# Changing a nanobody against a Nitrosopumilus fibronectin type III protein

The target is a fibronectin type III domain-containing protein from Nitrosopumilus.

Target sequence: MLFTLVVILNFDDVHAQPLQEVNADVIEFDGTFATVKISWNDNGASYYKVGCVSCMPNLSDTTTENLMVLANVASFADGNALLYVIAYDDADEIISAKQVMVKLK

Starting nanobody, numbered sequentially along the chain: QVQLVESGGGMVQPGGSLRLSCAASGFQVIPDGMSWVRRAPGKGPEWVSTIFISGYQANYADSVKGRFTISRDNAKNTLYLQMNSLKPEDTALYYCAADLHKSAFDHWGQGTQVTVSS

Co-folded model of the target and the binder:
């Protein structure tokens, strides 16, 4: 039982899988702002925050789903937008974070 | 309440090095993520690097990969940017941003100037 519990504890490290497969797709772009769909794997988190580092003012929102559509996404000077997803557990602790760069122009 | 203060900028010749610091005060907890962003004269903001607390991941713009290293000292609430092999195109105002727990990346410092010229 204790030996089995050690194996189960190793599987406990898997209950909060890393964020992977974070994708961003530009749905539309008006030359200044984009609508972007960002999606990711279900990693067992309680909720997620999606944000935009390139945006002024900063944009962020939370969801319990594995995707979010963000409007008014802006790029840095090079035409890339930087978005991120942060996964939280039920104690509001961060479990994983991943960023994605998406070319708007 | 929350303040970010950048320091460590200055004038340096091409090929030189600088270490920037961003001291955070008014934080109750360690920020979930922190970034360096720069603004060259007459240009818009450009992302440099981001570090997240989970797993201590670091990401860099292609233009600085291999030359710059982002790090953080959570005990001191301080973000660093080690800049090596500096080029004139690195000349910019460098400022940091923080994503506080349950907040957006909405806290920015005033910046520290880096000037790389002969």
């Amino acid at each position: 039982m204790l030996f089995t519990l050690v194996v189960i504890l190793n599987f406990d490290d898997v209950h909060a899988q890393p964020l992977q497969e974070v994708n961003a797709d530009v749905i539309e772009f008006d030359g200044t702002f984009a609508t972007v769909k960002i999606s990711w794997n279900d990693n067992g988190a309680s909720y997620y925050k999606v944000g935009c580092v390139s945006c002024m003012p900063n944009l962020s929102d939370t969801t319990t789903e594995n995707l979010m559509v963000l409007a008014n996404v802006a790029s840095f000077a090079d035409g890339n937008a930087l978005l991120y997803v942060i996964a939280y557990d039920d104690a509001d602790e961060i479990i994983s974070a991943k960023q994605v760069m998406v070319k708007l122009k | 309440q929350v303040q970010l203060v950048e320091s460590g900028g200055g004038m340096v010749q091409p090929g030189g090095s600088l270490r920037l610091s961003c001291a955070a005060s008014g934080f109750q907890v360690i920020p979930d993520g922190m970034s360096w962003v720069r603004r060259a004269p007459g240009k818009g903001p450009e992302w440099v690097s981001t570090i997240f607390i989970s797993g201590y991941q670091a990401n860099y713009a292609d233009s600085v990969k291999g030359r710059f290293t982002i790090s953080r000292d959570n005990a001191k609430n301080t973000l660093y940017l080690q800049m090596n092999s500096l080029k004139p195109e690195d000349t910019a105002l460098y400022y940091c941003a923080a994503d506080l727990h349950k907040s957006a990346f909405d806290h920015w410092g005033q910046g520290t100037q880096v000037t790389v010229s002969s």

All structures and outcomes here come from a structural model, so they are plausible predictions that no experiment has checked.

## His101Arg

Problem: What happens when His101Arg lengthens a side chain in the binder's CDR3 loop?

Solution: The modelled interface improves. Like histidine, arginine rests against target Tyr88, but it also hydrogen-bonds to the backbone of target Asp92, while its own backbone bonds to target Lys49. Its reach and positive charge probably suit the acidic loop around Asp92. This mutant becomes the template, the design on which further changes are made.

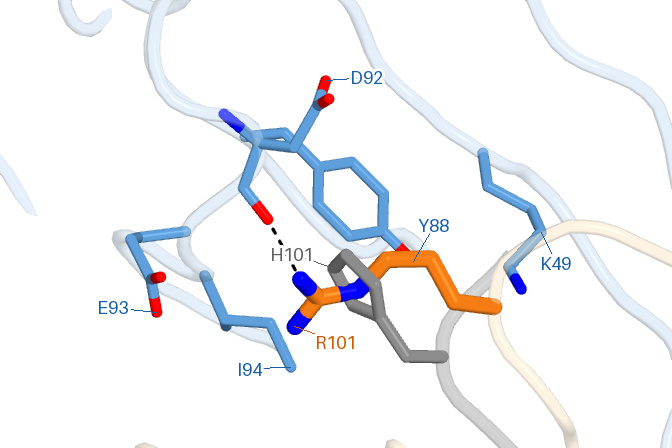
His101Arg, with the old side chain gray, the new one orange, and target residues including Lys49, Tyr88 and Asp92 blue. The close-ups each come from a single predicted structure, whose polar contacts are dashed; the discussion ignores those that don't recur across predictions.

## Asn59Met/Arg101Ile

Problem: How does the binder fare with Asn59Met/Arg101Ile, hydrophobic replacements in CDR2 and CDR3?

Solution: The predicted loss is large. In the template, Asn59 lies against target Gln99, and Arg101 engages target Lys49, Tyr88 and Asp92. The mutant cannot be placed reliably on the target, so its contacts are unknown, and neither change can be blamed alone.

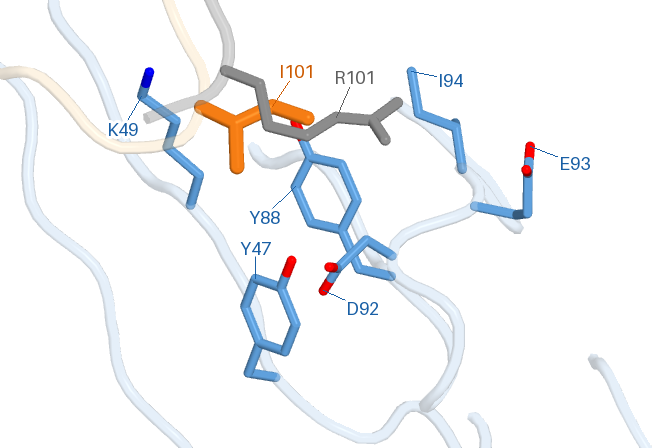
Arg101Ile beside target Lys49, Tyr88 and Asp92.

## Phe52Ser

Problem: What does Phe52Ser, trading a CDR2 ring for a small polar group, do?

Solution: The modelled interface deteriorates sharply. Phe52 covers Tyr84 and Ala97 on the target's strands, and with serine no dependable binding arrangement emerges. Serine is probably too small and polar for this patch.

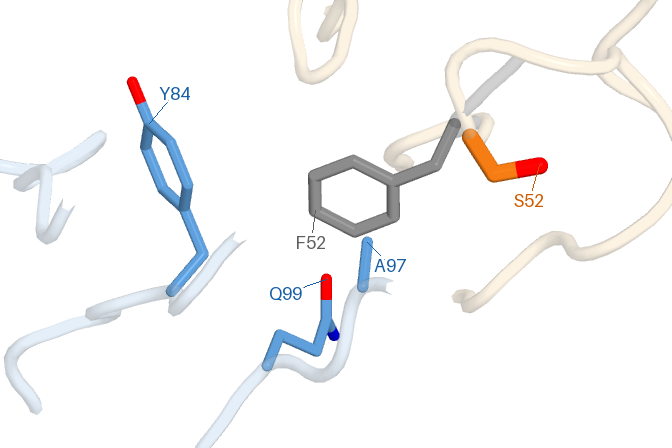
Phe52Ser overlaid on the template's pose, with target Tyr84, Ala97 and Gln99.

## Ile53Met/Leu100Asp

Problem: What follows from Ile53Met/Leu100Asp, which puts a flexible side chain in CDR2 and an acid in CDR3?

Solution: The predicted effect is negative. Met53 meets target Ile94 as isoleucine does, and Asp100 keeps leucine's backbone hydrogen bond to target Lys49. These contacts do not explain the decline, and the template stays.

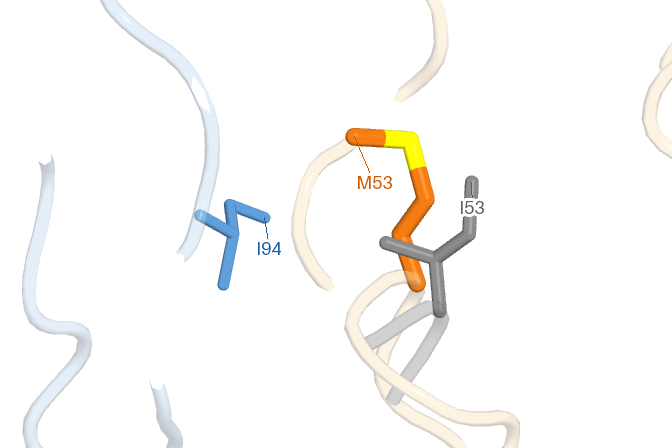
Ile53Met next to target Ile94.

## Gly33Leu/Phe52Ile

Problem: Gly33Leu/Phe52Ile adds bulk to CDR1 and trims it from CDR2. How does that balance out?

Solution: The result is a predicted gain. Gly33 has no stable partner, whereas Leu33 settles against target Tyr84. Ile52 keeps phenylalanine's contact with target Ala97 but gives up Tyr84, and binder Asp32 loses a salt bridge to target Lys49. The new side chains may share the ring's hydrophobic job, though their separate effects are unknown. Both enter the template.

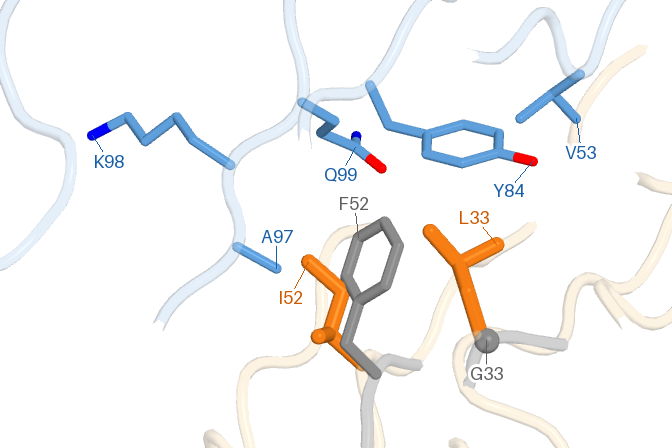
Gly33Leu and Phe52Ile with target Val53, Tyr84 and Ala97.

## Asp106Leu

Problem: What is the effect of removing a CDR3 charge with Asp106Leu?

Solution: The predicted effect is positive. Aspartate leans on target Asn58, while leucine grazes target Cys52, Val53, Pro57, Asn58 and Tyr84. Elsewhere, binder Thr50 gains packing and a hydrogen bond with target Gln99, and binder Gln57 reaches target Pro18. The largely nonpolar surroundings may suit leucine better than an acid, although the distant contacts could also contribute. Leu106 joins the template.

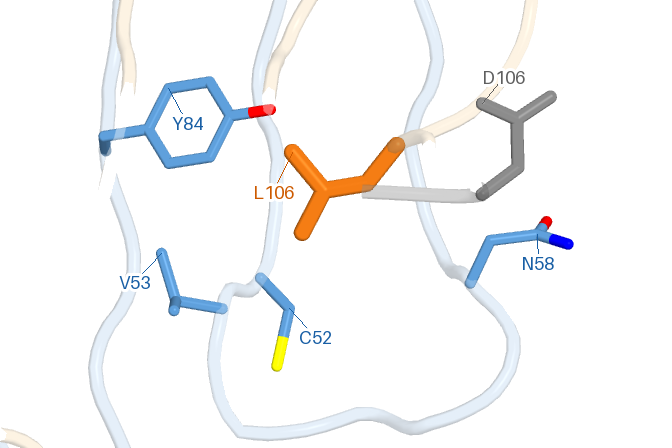
Asp106Leu among target Cys52, Val53, Asn58 and Tyr84.

## Arg101Leu/Leu106Ile

Problem: How does CDR3 respond to Arg101Leu/Leu106Ile?

Solution: A large predicted loss follows. In the current template, Arg101 hydrogen-bonds to the backbone of target Asp92 and forms a salt bridge with target Glu93. Leu101 still touches target Tyr88 and Asp92 but makes neither bond. Ile106 trades leucine's light contacts for packing against target Val53 and Asn58. The missing polar bonds are a plausible cause, but the changes are not tested separately.

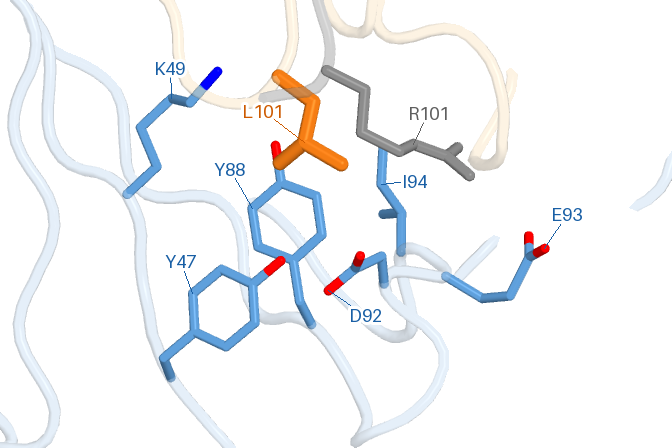
Arg101Leu near target Tyr88, Asp92 and Glu93.

## Ser35His

Problem: What comes of placing a ring in CDR1 with Ser35His?

Solution: The modelled interface deteriorates. Serine only brushes target Val53, and histidine presses against it. Other contacts shift: binder Leu33 gains target Ile86, while binder Gln57 loses target Pro18 and its hydrogen bond to the backbone of target Ala97. Accommodating the polar ring may cost more than the closer contact returns.

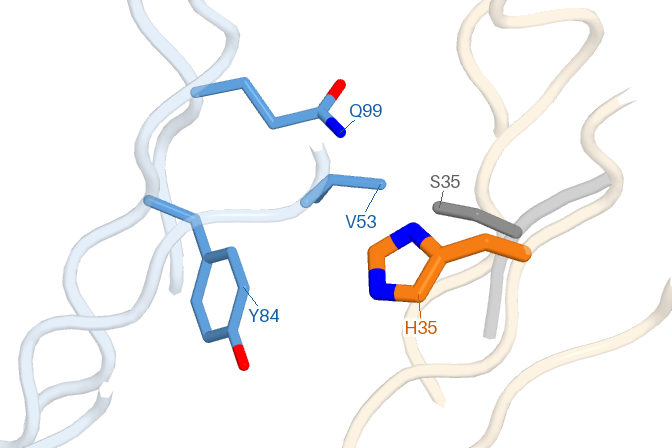
Ser35His with target Val53, Tyr84 and Gln99.

## Asp99Leu

Problem: What is the effect of replacing a CDR3 acid through Asp99Leu?

Solution: The predicted effect is strongly negative. Asp99 sits against target Lys49 and Tyr84, forming a salt bridge with the lysine and a hydrogen bond with the tyrosine. Of these, leucine retains only the packing on Tyr84. Since the side chains are similarly shaped, the carboxylate is probably what matters.

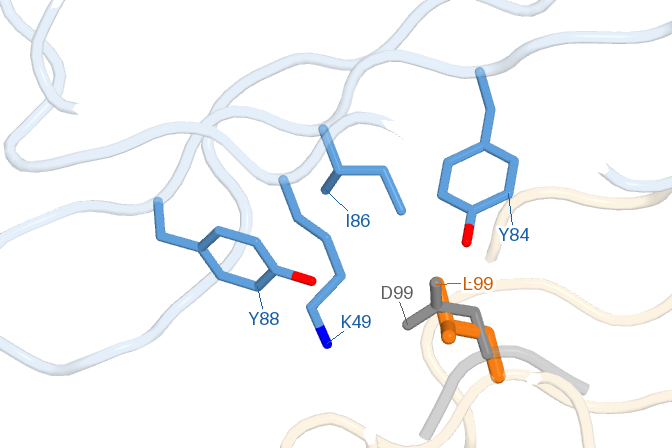
Asp99Leu beside target Lys49, Tyr84 and Ile86.

## Gly55Leu/Lys102Gly

Problem: Gly55Leu/Lys102Gly adds a side chain to CDR2 and removes one from CDR3. Where does that leave the design?

Solution: The modelled interface holds about level. Gly55 skims target His15, whereas Leu55 lies against target Ile94 and Ser96. Gly102 gives up lysine's packing and salt bridge with target Asp92. A gain and a loss may cancel, and neither change is carried forward.

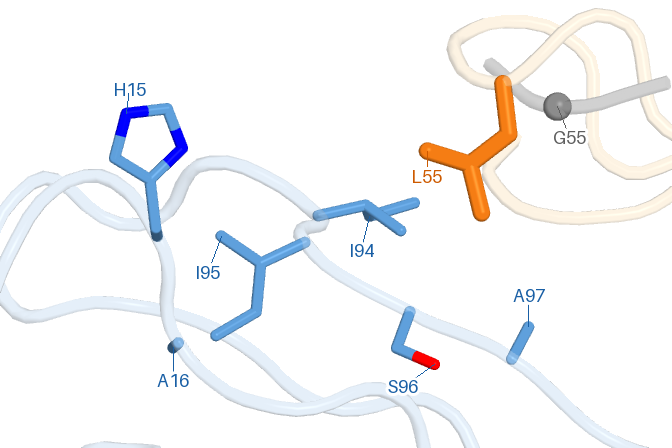
Gly55Leu near target His15, Ile94 and Ser96.

## Ser35Leu/Tyr56Pro

Problem: What does Ser35Leu/Tyr56Pro, spanning CDR1 and CDR2, bring?

Solution: The predicted effect is roughly neutral. Leu35 firms up serine's faint contact with target Val53, while Pro56 drops tyrosine's packing and hydrogen bond with target His15. The CDR3 backbone gains bonds to the backbone of target Asn58 and Ser60, but framework residues Val37 and Trp108 lose target Phe76 and Met56, respectively. These shifts may offset one another, and the template is unchanged.

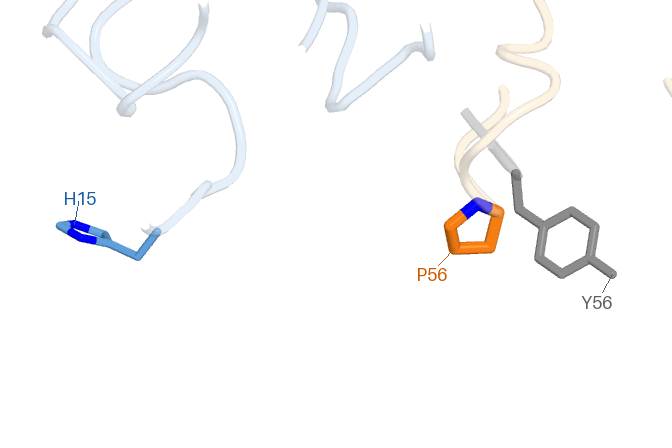
Tyr56Pro beside target His15.

## Tyr56Met

Problem: What happens with Tyr56Met alone in CDR2?

Solution: There is no clear predicted gain or loss. Methionine finds no lasting partner, so the hydrogen bond and packing with target His15 disappear. That contact therefore seems to contribute little. The template keeps Tyr56.

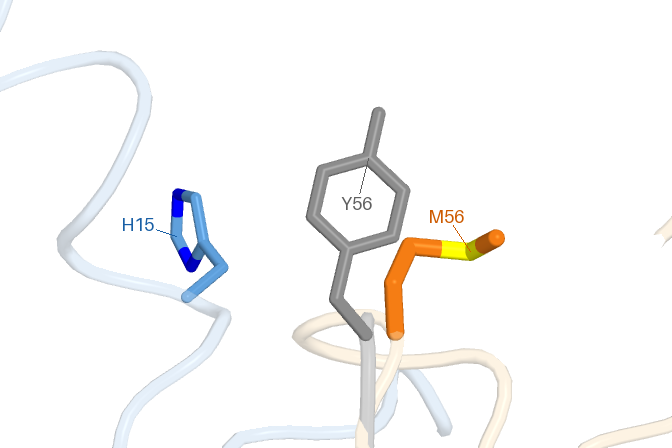
Tyr56Met with target His15.

## Thr50Tyr/Ser103Glu

Problem: How does Thr50Tyr/Ser103Glu, enlarging residues in CDR2 and CDR3, turn out?

Solution: The mutant suffers a large predicted loss. In the template, Thr50 touches and hydrogen-bonds to target Gln99, and the backbone of Ser103 bonds to target Lys49. The model finds no trustworthy placement for the mutant. Crowding by tyrosine is one possibility, but the new charge could also be responsible.

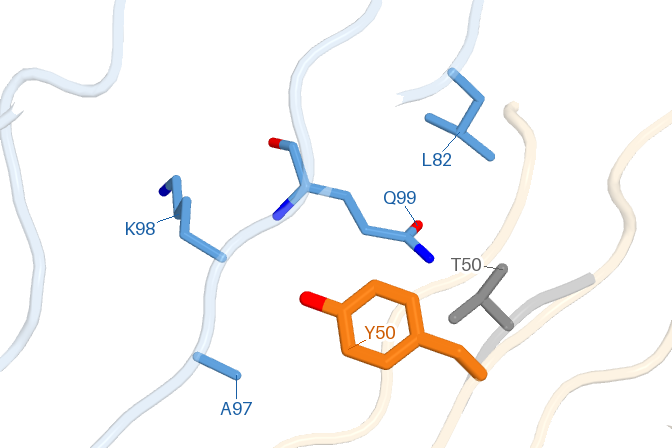
Thr50Tyr near target Leu82, Ala97 and Gln99.

## Asp99Tyr

Problem: What does an aromatic ring do in CDR3, with Asp99Tyr?

Solution: The modelled interface deteriorates severely. Tyrosine makes no consistent target contact, forfeiting aspartate's salt bridge to target Lys49 and hydrogen bond to target Tyr84. Nearby, binder Arg101 and Lys102 lose some packing against the target's acidic loop. Together with Asp99Leu, this suggests that the site needs a compact, negatively charged residue.

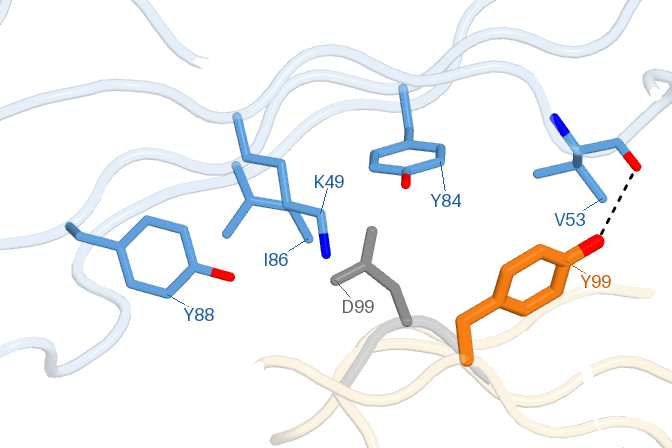
Asp99Tyr among target Lys49, Tyr84 and Tyr88.

## Thr50His

Problem: How does the design respond to Thr50His in CDR2?

Solution: The predicted effect is strongly negative. Histidine contacts target Leu82 and Gln99 but lacks threonine's hydrogen bond to Gln99. Binder Gln57 also loses its hold on target Pro18 and Ala97. A ring may be too bulky here, which would also fit the mutant containing Thr50Tyr.

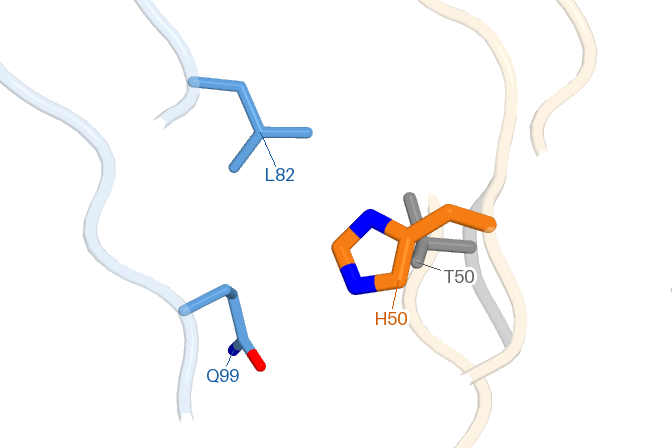
Thr50His beside target Leu82 and Gln99.

## Tyr56Phe/Arg101Tyr

Problem: What results from Tyr56Phe/Arg101Tyr, removing a hydroxyl in CDR2 and adding a ring in CDR3?

Solution: The outcome is a predicted loss. Phe56 loses contact with target His15. Tyr101 rests on target Tyr88 and Asp92 and hydrogen-bonds to target Tyr47 and Asp92, but arginine's salt bridge to target Glu93 goes, as does the one from binder Lys102 to target Asp92. Since Tyr56Met sheds the His15 contact at little cost, position 101 is the likelier cause, though it is not isolated.

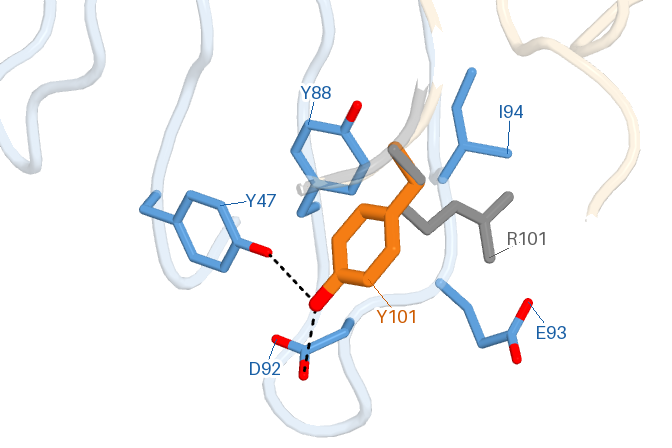
Arg101Tyr with target Tyr47, Tyr88, Asp92 and Glu93.

## Gly33Leu/Phe52Ile/His101Arg/Asp106Leu

The best design carries these four changes. Its modelled interface is greatly improved over the start and is predicted with confidence.

Final sequence: QVQLVESGGGMVQPGGSLRLSCAASGFQVIPDLMSWVRRAPGKGPEWVSTIIISGYQANYADSVKGRFTISRDNAKNTLYLQMNSLKPEDTALYYCAADLRKSAFLHWGQGTQVTVSS

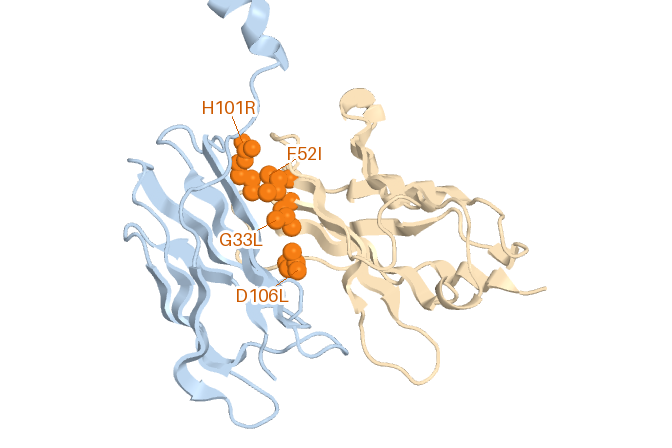
The final complex, with the target pale blue, the binder pale orange and the side chains that differ from the start as orange spheres.

## What this target wants from a binder

The predictions favor complementary charges in CDR3. Binder Asp99 pairs with target Lys49 and Tyr84, and Arg101 reaches across target Tyr88 to Asp92 and Glu93. Every mutant that replaces either fares worse, although Arg101 is only ever replaced alongside another change.

They also favor hydrophobic side chains over the target's strands: binder Leu33 on target Tyr84, Ile52 on target Ala97, and Leu106 near target Val53. The framework, never varied here, extends this surface, with Val37, Pro45 and Trp47 around target Phe76, and Trp108 on target Val53 and Met56. At binder position 50, the model prefers small threonine, hydrogen-bonded to target Gln99, while binder position 56 appears tolerant.

In the binder, the predictions argue against losing the charge at 99 or 101, shrinking 52 to serine, and placing rings at 50 or histidine at 35. Extra packing is no guarantee of a predicted gain, especially when hydrogen bonds or salt bridges disappear as it forms.